# Nanobody variants against a Sphingomonas DUF4142 protein

The target was a DUF4142 domain-containing protein from Sphingomonas.

Target sequence: MKAFLLGATLLAAMTSTAAIADTPTPKEFVGKAGASDTFEIDSAKLMATSKNHAISAFATQMITDHAKSTRLVQSAARADHVRLSKPSLTVGQRTDLTALKAVPNGKTRDDLYVKQQKAAHDDALALMQDYAANGTARHLKMTAGKIAPVVQKHQAMLSTM

Starting nanobody, numbered sequentially rather than by an antibody scheme: QVQLVQSGGGLVQAGGSLRLSCAASVRNGRLILMGWYRQAPGKQRELVADILSFGSADYADSGKGRFTISRDNAKNTVYLQMNRLKPEDTAVYYCHAIYFGGSPNEAWGQGTQVTVSS

Predicted starting complex, target first:
Amino acid sequence: MKAFLLGATLLAAMTSTAAIADTPTPKEFVGKAGASDTFEIDSAKLMATSKNHAISAFATQMITDHAKSTRLVQSAARADHVRLSKPSLTVGQRTDLTALKAVPNGKTRDDLYVKQQKAAHDDALALMQDYAANGTARHLKMTAGKIAPVVQKHQAMLSTM
Amino acid sequence: QVQLVQSGGGLVQAGGSLRLSCAASVRNGRLILMGWYRQAPGKQRELVADILSFGSADYADSGKGRFTISRDNAKNTVYLQMNRLKPEDTAVYYCHAIYFGGSPNEAWGQGTQVTVSS
């Protein structure tokens, strides 16, 4: 009787050729981190008044945690002698924030916020983990390592929403 | 620019059903939210239901459990299935869209009458 092994069926068709980007320079990291925090704070200020308590509580936490993240990155940038400049949102971040402002307050705006937040935190985690592992500026690298677990905590909160 | 073309509506007996359709003609930009508002004589226009491009929907209390909004993204079309209609559902129904093409904007359909007789 022939026993058939099916244990190796997957190798996952790793498809996406997208997603793999080179580690940013210290200046690029500071810019991306600052833009990420600015996007999070501006979005959260809109959603702090949501009638859905889970949404408004999450938004309030995002204002606090991302303001702290910004201060940590700025302090590390100064220690690494990386010039600070005012963060500039990406086109995607501006589009997302504008869409959130345009949808009336209610369940569909709450749901749009959660969808945007899941995507933004996936990007932020990838940025922080990559820089913590591969970054060239010492204090920024250490700071990315400290921020990554906070982003993961936010992702856990979003998964229940 | 987005143009909204509505179809459906008409006269129906209480307890009956109607399905409204609204097709969006999109030249440039991205639809964010589509939905339906209604306005009864002497009343203000009110939300009936709306739906995001990824399928998340919301309903006003007046139609919850009786109305279903759905969306066909390939056709840029939104549908409102209205079941167990009541005379209180008599109104002009307007399709609404929020879209983004550089800046946010909105579009309204021309309106269609729904009349529910007792």

All structures and binding outcomes here were computed, and none came from an assay.

## 1. Phenylalanine 54 to threonine

Binder Phe54, in CDR2, rested against target Leu112 and Lys115. With threonine in its place, the binder's predicted hold loosened sharply, and the starting design remained the running best. The variant could not be placed reliably on the target. A short, polar side chain probably could not cover the leucine and the lysine's hydrocarbon stem as the ring had.

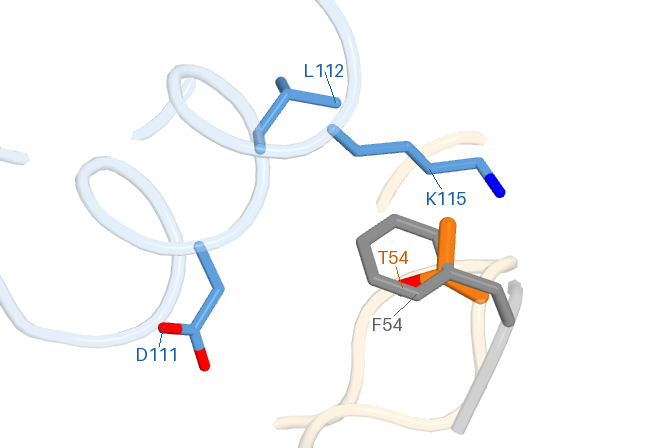
Phenylalanine 54 to threonine, overlaid on the earlier pose near target Asp111, Leu112 and Lys115, with the old side chain gray, the new one orange and target residues blue. Each close-up shows one of several predicted models, with close polar atoms joined by dashes; some don't hold up in repeat predictions, and the text doesn't count them.

## 2. Serine 56 to threonine and alanine 57 to methionine

In CDR2, Ser56 touched and hydrogen-bonded to target Asp111, while Ala57 made a backbone hydrogen bond to target Lys107. In the calculations, the pair appeared to compromise binding severely and was dropped. No dependable pose emerged. Added bulk may have crowded this polar patch, but neither replacement could be blamed individually.

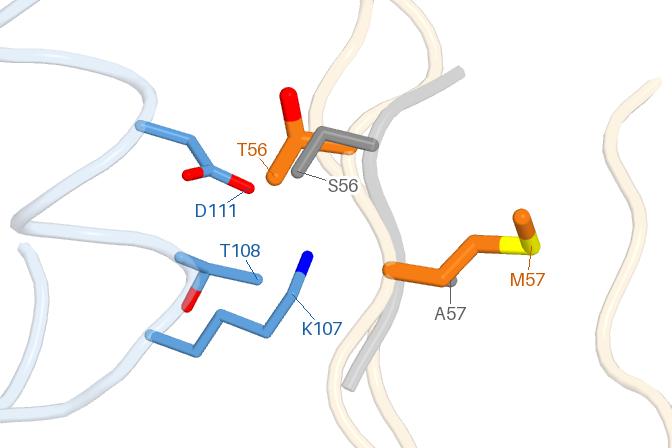
Serine 56 to threonine and alanine 57 to methionine, overlaid on the earlier pose near target Lys107, Thr108 and Asp111.

## 3. Serine 53 to aspartate and aspartate 58 to asparagine

Ser53, in CDR2, had no steady target contact, and Asp58 in the same loop lay against target Lys107. Following these replacements, the complex showed essentially unchanged predicted binding, and neither was kept. Asp53 stayed clear of the target. Asn58 still touched Lys107 and hydrogen-bonded to target Thr108, but binder Ala57 lost its backbone bond, so gain and loss may have cancelled.

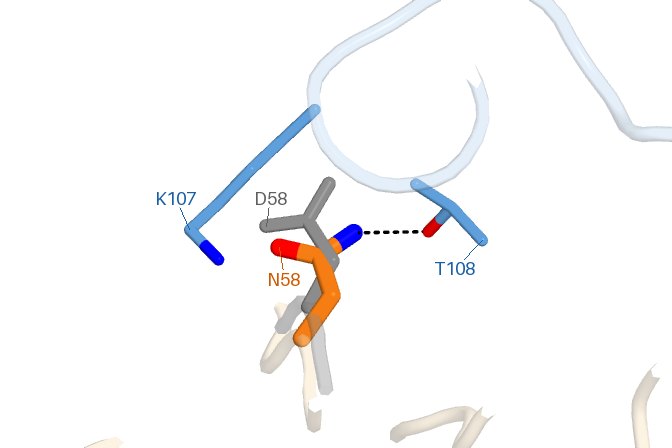
Aspartate 58 to asparagine, with target Lys107 and Thr108.

## 4. Isoleucine 98 to tyrosine

Ile98, in CDR3, sat against target Ala102. Once tyrosine was present, the modelled hold on the target weakened greatly, and isoleucine stayed. The variant had no trustworthy pose. The large, rigid ring probably did not fit where the target's helix ended.

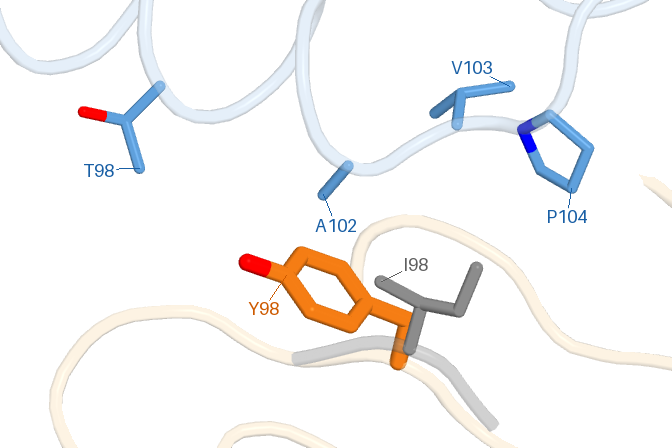
Isoleucine 98 to tyrosine, with target Thr98, Ala102, Val103 and Pro104.

## 5. Alanine 57 to threonine

Binder Ala57 met target Lys107 through its backbone hydrogen bond. Threonine appeared to boost binding in the prediction, and this variant became the running best. The same bond persisted and no new contact appeared, so the contacts did not explain the gain. A β-branched residue may have steadied the extended backbone here.

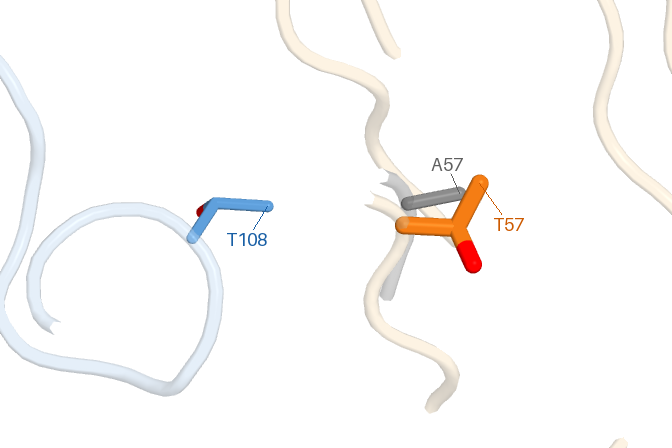
Alanine 57 to threonine, with target Thr108.

## 6. Asparagine 105 to valine

Asn105, in CDR3, only grazed target Ala102. Following the replacement, computed binding was about the same, and asparagine was retained. Valine made no lasting contact, which suggested that this position contributed little to the interface.

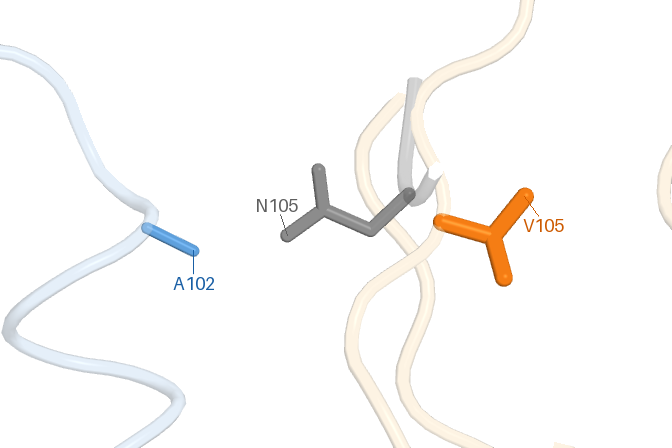
Asparagine 105 to valine, with target Ala102.

## 7. Phenylalanine 100 to leucine

Phe100, in CDR3, lay across target Thr95 and Thr98. With leucine present, the binder's predicted hold tightened, and Leu100 joined Thr57 in the running best. Leucine kept Thr98 and exchanged Thr95 for target Ala99. A smaller aliphatic side chain may have nestled against this helix more readily than a flat ring.

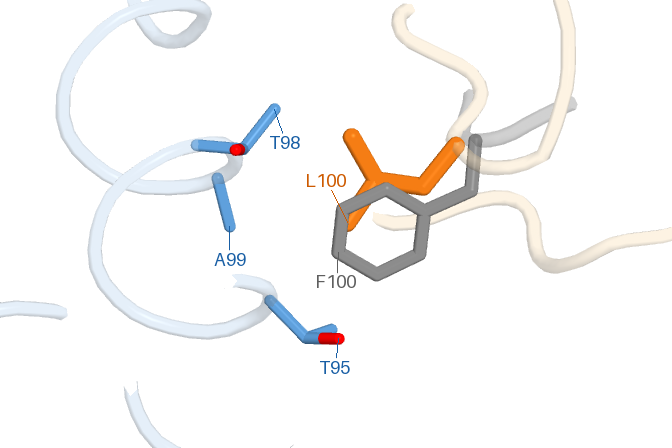
Phenylalanine 100 to leucine, with target Thr95, Thr98 and Ala99.

## 8. Aspartate 58 to asparagine

Binder Asp58, which leaned on target Lys107, was this time replaced alone. The calculations indicated stronger binding, and Asn58 entered the running best.

Asparagine touched both Lys107 and Thr108. Binder Pro104 gained contact with target Thr98, while binder Leu33 and Asp50 stopped resting against target Val103 and Thr108, respectively. A neutral amide of similar size may have been easier to accommodate near the target's acidic Asp111. Variant 3 had also carried Asp53 and lacked Thr57 and Leu100, so context probably mattered.

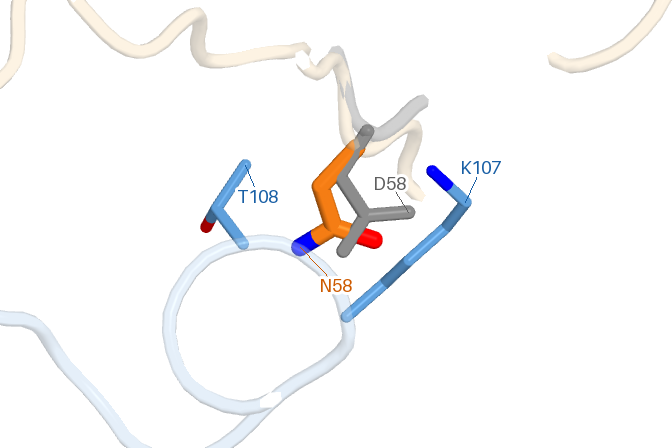
Aspartate 58 to asparagine, with target Lys107 and Thr108.

## 9. Asparagine 58 to histidine

Binder Asn58 lay against target Lys107 and Thr108. Following the replacement, the complex showed heavily impaired predicted binding, and asparagine stayed. Histidine kept those partners, reached target Asp111 and hydrogen-bonded to Thr108 and Asp111, but binder Thr57 lost its backbone bond to Lys107. The bulkier ring may have displaced CDR2 at a cost that the added bonds could not repay.

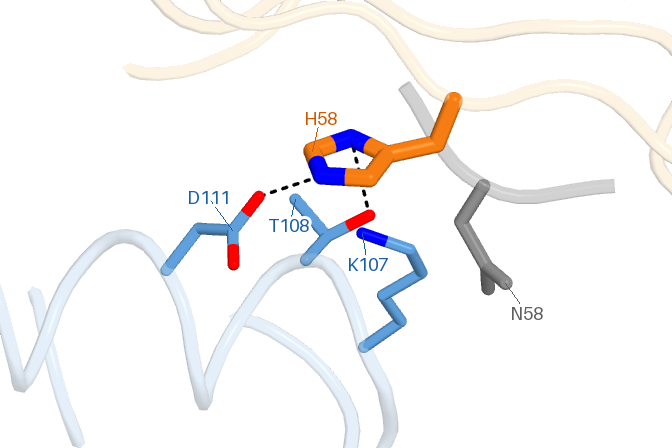
Asparagine 58 to histidine, with target Lys107, Thr108 and Asp111.

## 10. Phenylalanine 54 to aspartate

Binder Phe54 covered target Leu112 and Lys115. With aspartate there, the expected hold on the target loosened drastically, and the replacement was discarded. No reliable pose was found. Although aspartate could in principle pair with the lysine, this result and the earlier threonine both suggested that the site needed a large nonpolar surface.

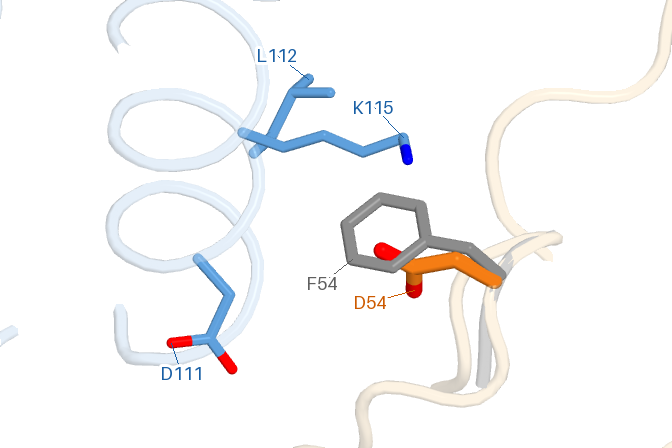
Phenylalanine 54 to aspartate, overlaid on the earlier pose near target Asp111, Leu112 and Lys115.

## 11. Isoleucine 32 to leucine and asparagine 105 to leucine

Ile32, in CDR1, touched target Ala99, while binder Asn105 had no steady partner. The pair appeared neutral in the calculations and was not carried forward. Leu32 extended its contacts to target Val103 and Leu112, Leu105 stayed off the target, and binder Leu33 lost target Thr108. Nonpolar contact may simply have shifted between neighboring residues.

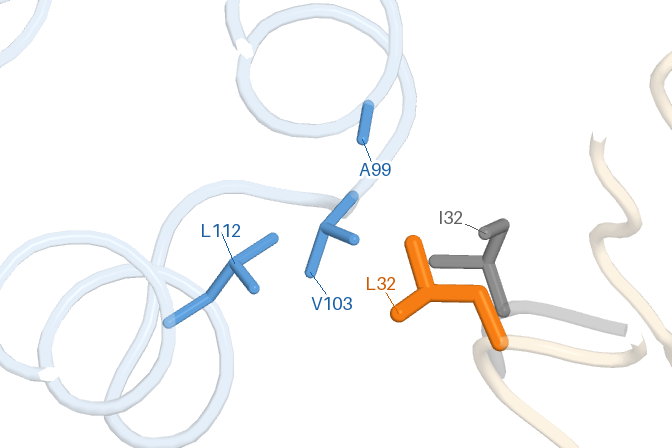
Isoleucine 32 to leucine, with target Ala99, Val103 and Leu112.

## 12. Serine 53 to aspartate and glycine 102 to threonine

Neither Ser53 in CDR2 nor Gly102 in CDR3 touched the target consistently. Following the two replacements, the complex showed improved predicted binding, and both entered the running best.

The new residues made no steady contact either. Elsewhere, binder Leu33 reached target Pro104, binder Asp50 settled against target Thr108 again, and binder Asn58 exchanged its packing against Thr108 for a hydrogen bond. The effect was probably indirect, perhaps through loop shape or stiffness, and could not be assigned to either replacement.

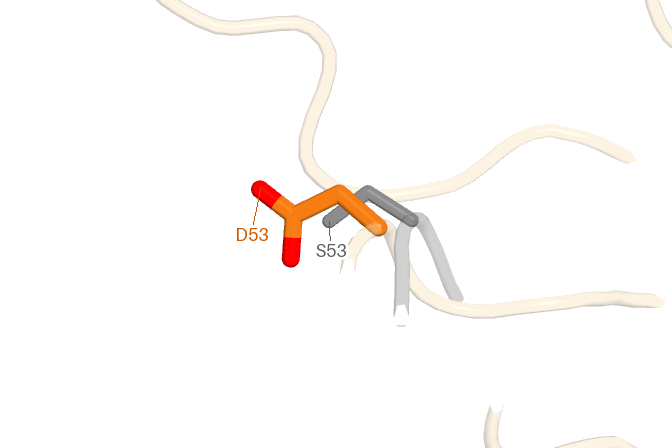
Serine 53 to aspartate, with no target residue close enough to be drawn.

## 13. Isoleucine 32 to phenylalanine

In the running best, Ile32 now rested against target Val103 and Leu112. With phenylalanine present, the modelled hold became far weaker, and isoleucine was kept. The ring touched both residues and target Ala99 as well, but binder Leu33 lost target Pro104. It was probably too bulky for a space that had accepted leucine.

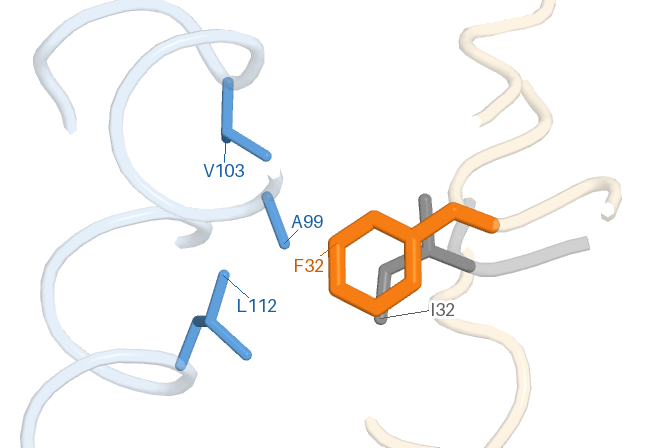
Isoleucine 32 to phenylalanine, with target Ala99, Val103 and Leu112.

## 14. Asparagine 58 to glutamate and isoleucine 98 to valine

Binder Asn58 touched target Lys107 and hydrogen-bonded to Thr108, while binder Ile98 met target Ala102. According to the prediction, the pair compromised binding, so it was dropped. Glu58 lay against Gly106 and Lys107, bonding to the Lys107 backbone instead of Thr108. Val98 kept Ala102, and binder Leu33 lost Thr108. The restored charge, the shorter side chain at 98, or both could have been responsible.

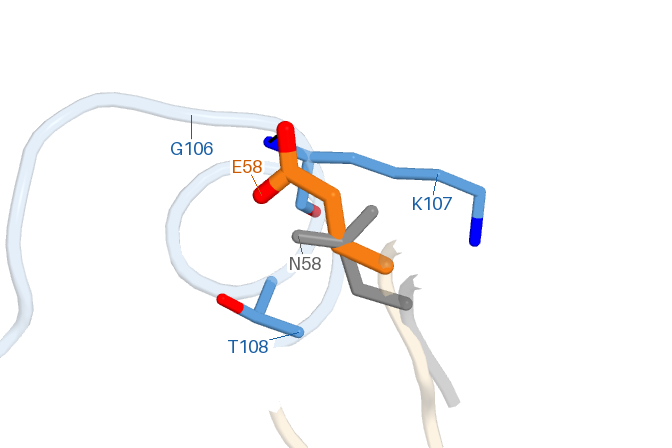
Asparagine 58 to glutamate, with target Gly106, Lys107 and Thr108.

## 15. Isoleucine 98 to methionine

Binder Ile98 sat against target Ala102. Following the replacement, computed binding was impaired, and the running best stood. Methionine touched the same alanine, so the contacts offered no explanation. Its flexible, unbranched chain may have filled the space less snugly.

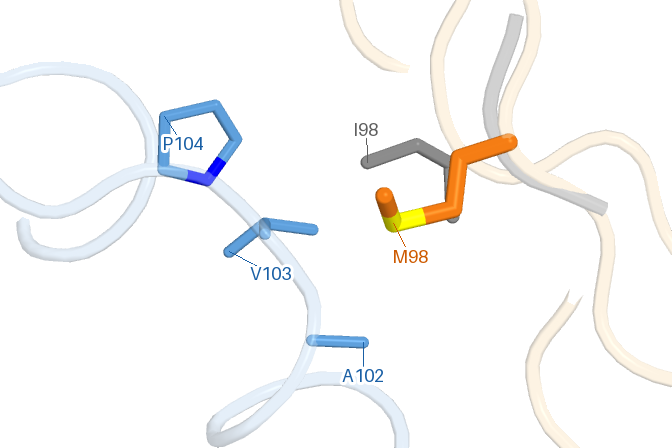
Isoleucine 98 to methionine, with target Ala102, Val103 and Pro104.

## 16. Isoleucine 32 to valine

Binder Ile32 contacted target Val103 and Leu112. With valine present, the predicted hold stayed about level, and the replacement was not adopted. Valine only brushed target Ala99 and Val103. This position seemed to tolerate lost contact much better than added bulk.

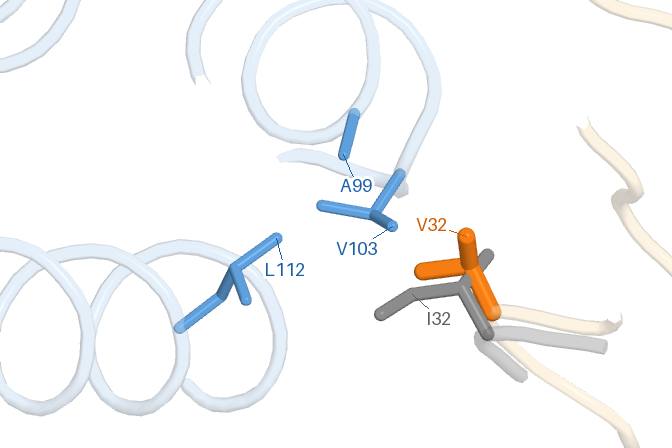
Isoleucine 32 to valine, with target Ala99, Val103 and Leu112.

## 17. Isoleucine 98 to valine

Binder Ile98, the partner of target Ala102, was now shortened with no accompanying replacement. The calculations pointed to weaker binding, and isoleucine remained. Valine still touched Ala102, but target Thr108 lost its contact with binder Leu33 and its hydrogen bond to binder Asn58. The smaller side chain may have let the binder shift, and could have accounted for the decline in variant 14.

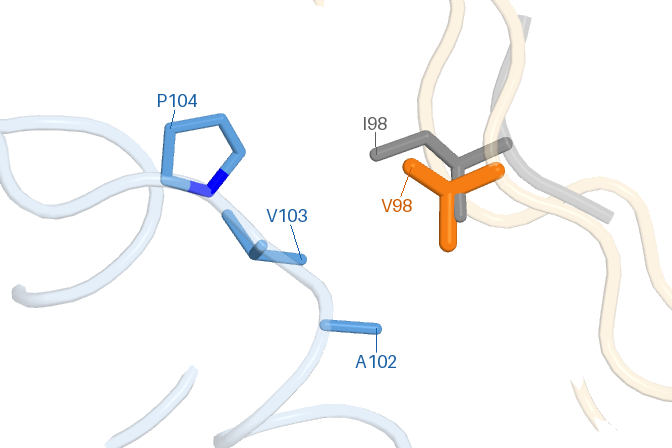
Isoleucine 98 to valine, with target Ala102, Val103 and Pro104.

## 18. Asparagine 58 to aspartate

Binder Asn58 lay against target Lys107 and hydrogen-bonded to Thr108. Following this return to the starting residue, predicted binding fell steeply, and asparagine was kept. Aspartate still touched Lys107 but bonded to its backbone instead of Thr108, and binder Leu33 lost target Pro104 and Thr108. Consistent with variant 8, a small neutral amide seemed to suit this site better than an acid, despite the nearby lysine.

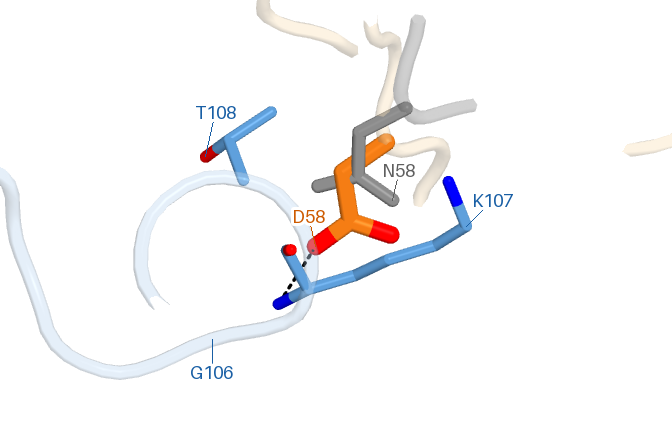
Asparagine 58 to aspartate, with target Gly106, Lys107 and Thr108.

## The overall best design

Variant 12 was the overall best, carrying Asp53, Thr57, Asn58, Leu100 and Thr102. Its predicted binding was far better than the starting design's, and its interface was modelled with confidence.

Final sequence: QVQLVQSGGGLVQAGGSLRLSCAASVRNGRLILMGWYRQAPGKQRELVADILDFGSTNYADSGKGRFTISRDNAKNTVYLQMNRLKPEDTAVYYCHAIYLGTSPNEAWGQGTQVTVSS

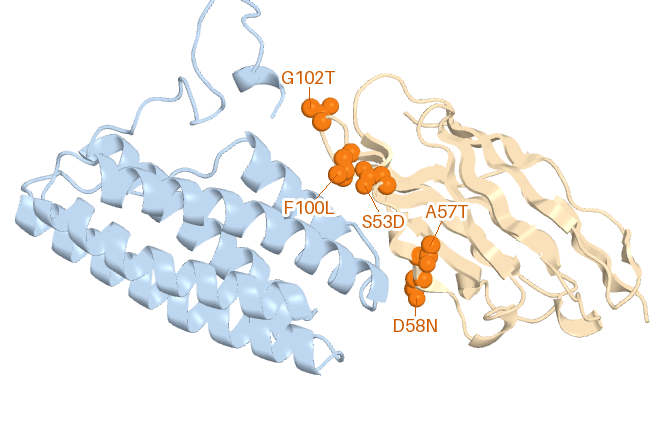
The whole final complex, with the target pale blue, the binder pale orange and the side chains that differ from the start as orange spheres.

## What the predictions favored

CDR2 carried much of the interface. The predictions favored a large hydrophobic residue at binder position 54, where phenylalanine covered target Leu112 and Lys115 beside binder Leu52. Binder Ser56 hydrogen-bonded to target Asp111, Thr57 made a backbone bond to Lys107, and Asp50 and Asn58 bonded to Thr108. Position 58 did best with a small neutral amide. Asp50, Leu52 and Leu33 were never varied, so their preferences remained unknown.

The other loops favored medium aliphatic side chains: isoleucine at 98 against target Ala102, leucine at 100 against Ala99, and isoleucine, valine or probably leucine at 32 near Val103. Binder Leu33 met target Pro104 and Thr108, and binder Pro104 met target Thr98 and Ala102. Away from the contacts, Asp53 and Thr102 helped as a pair, while position 105 seemed indifferent.

The predictions argued against small polar residues at 54, aromatic rings at 32 and 98, valine or methionine at 98, histidine or aspartate at 58, and Thr56 combined with Met57. Overall, they favored side chains that fitted without disturbing their neighbors over those that merely reached more of the target.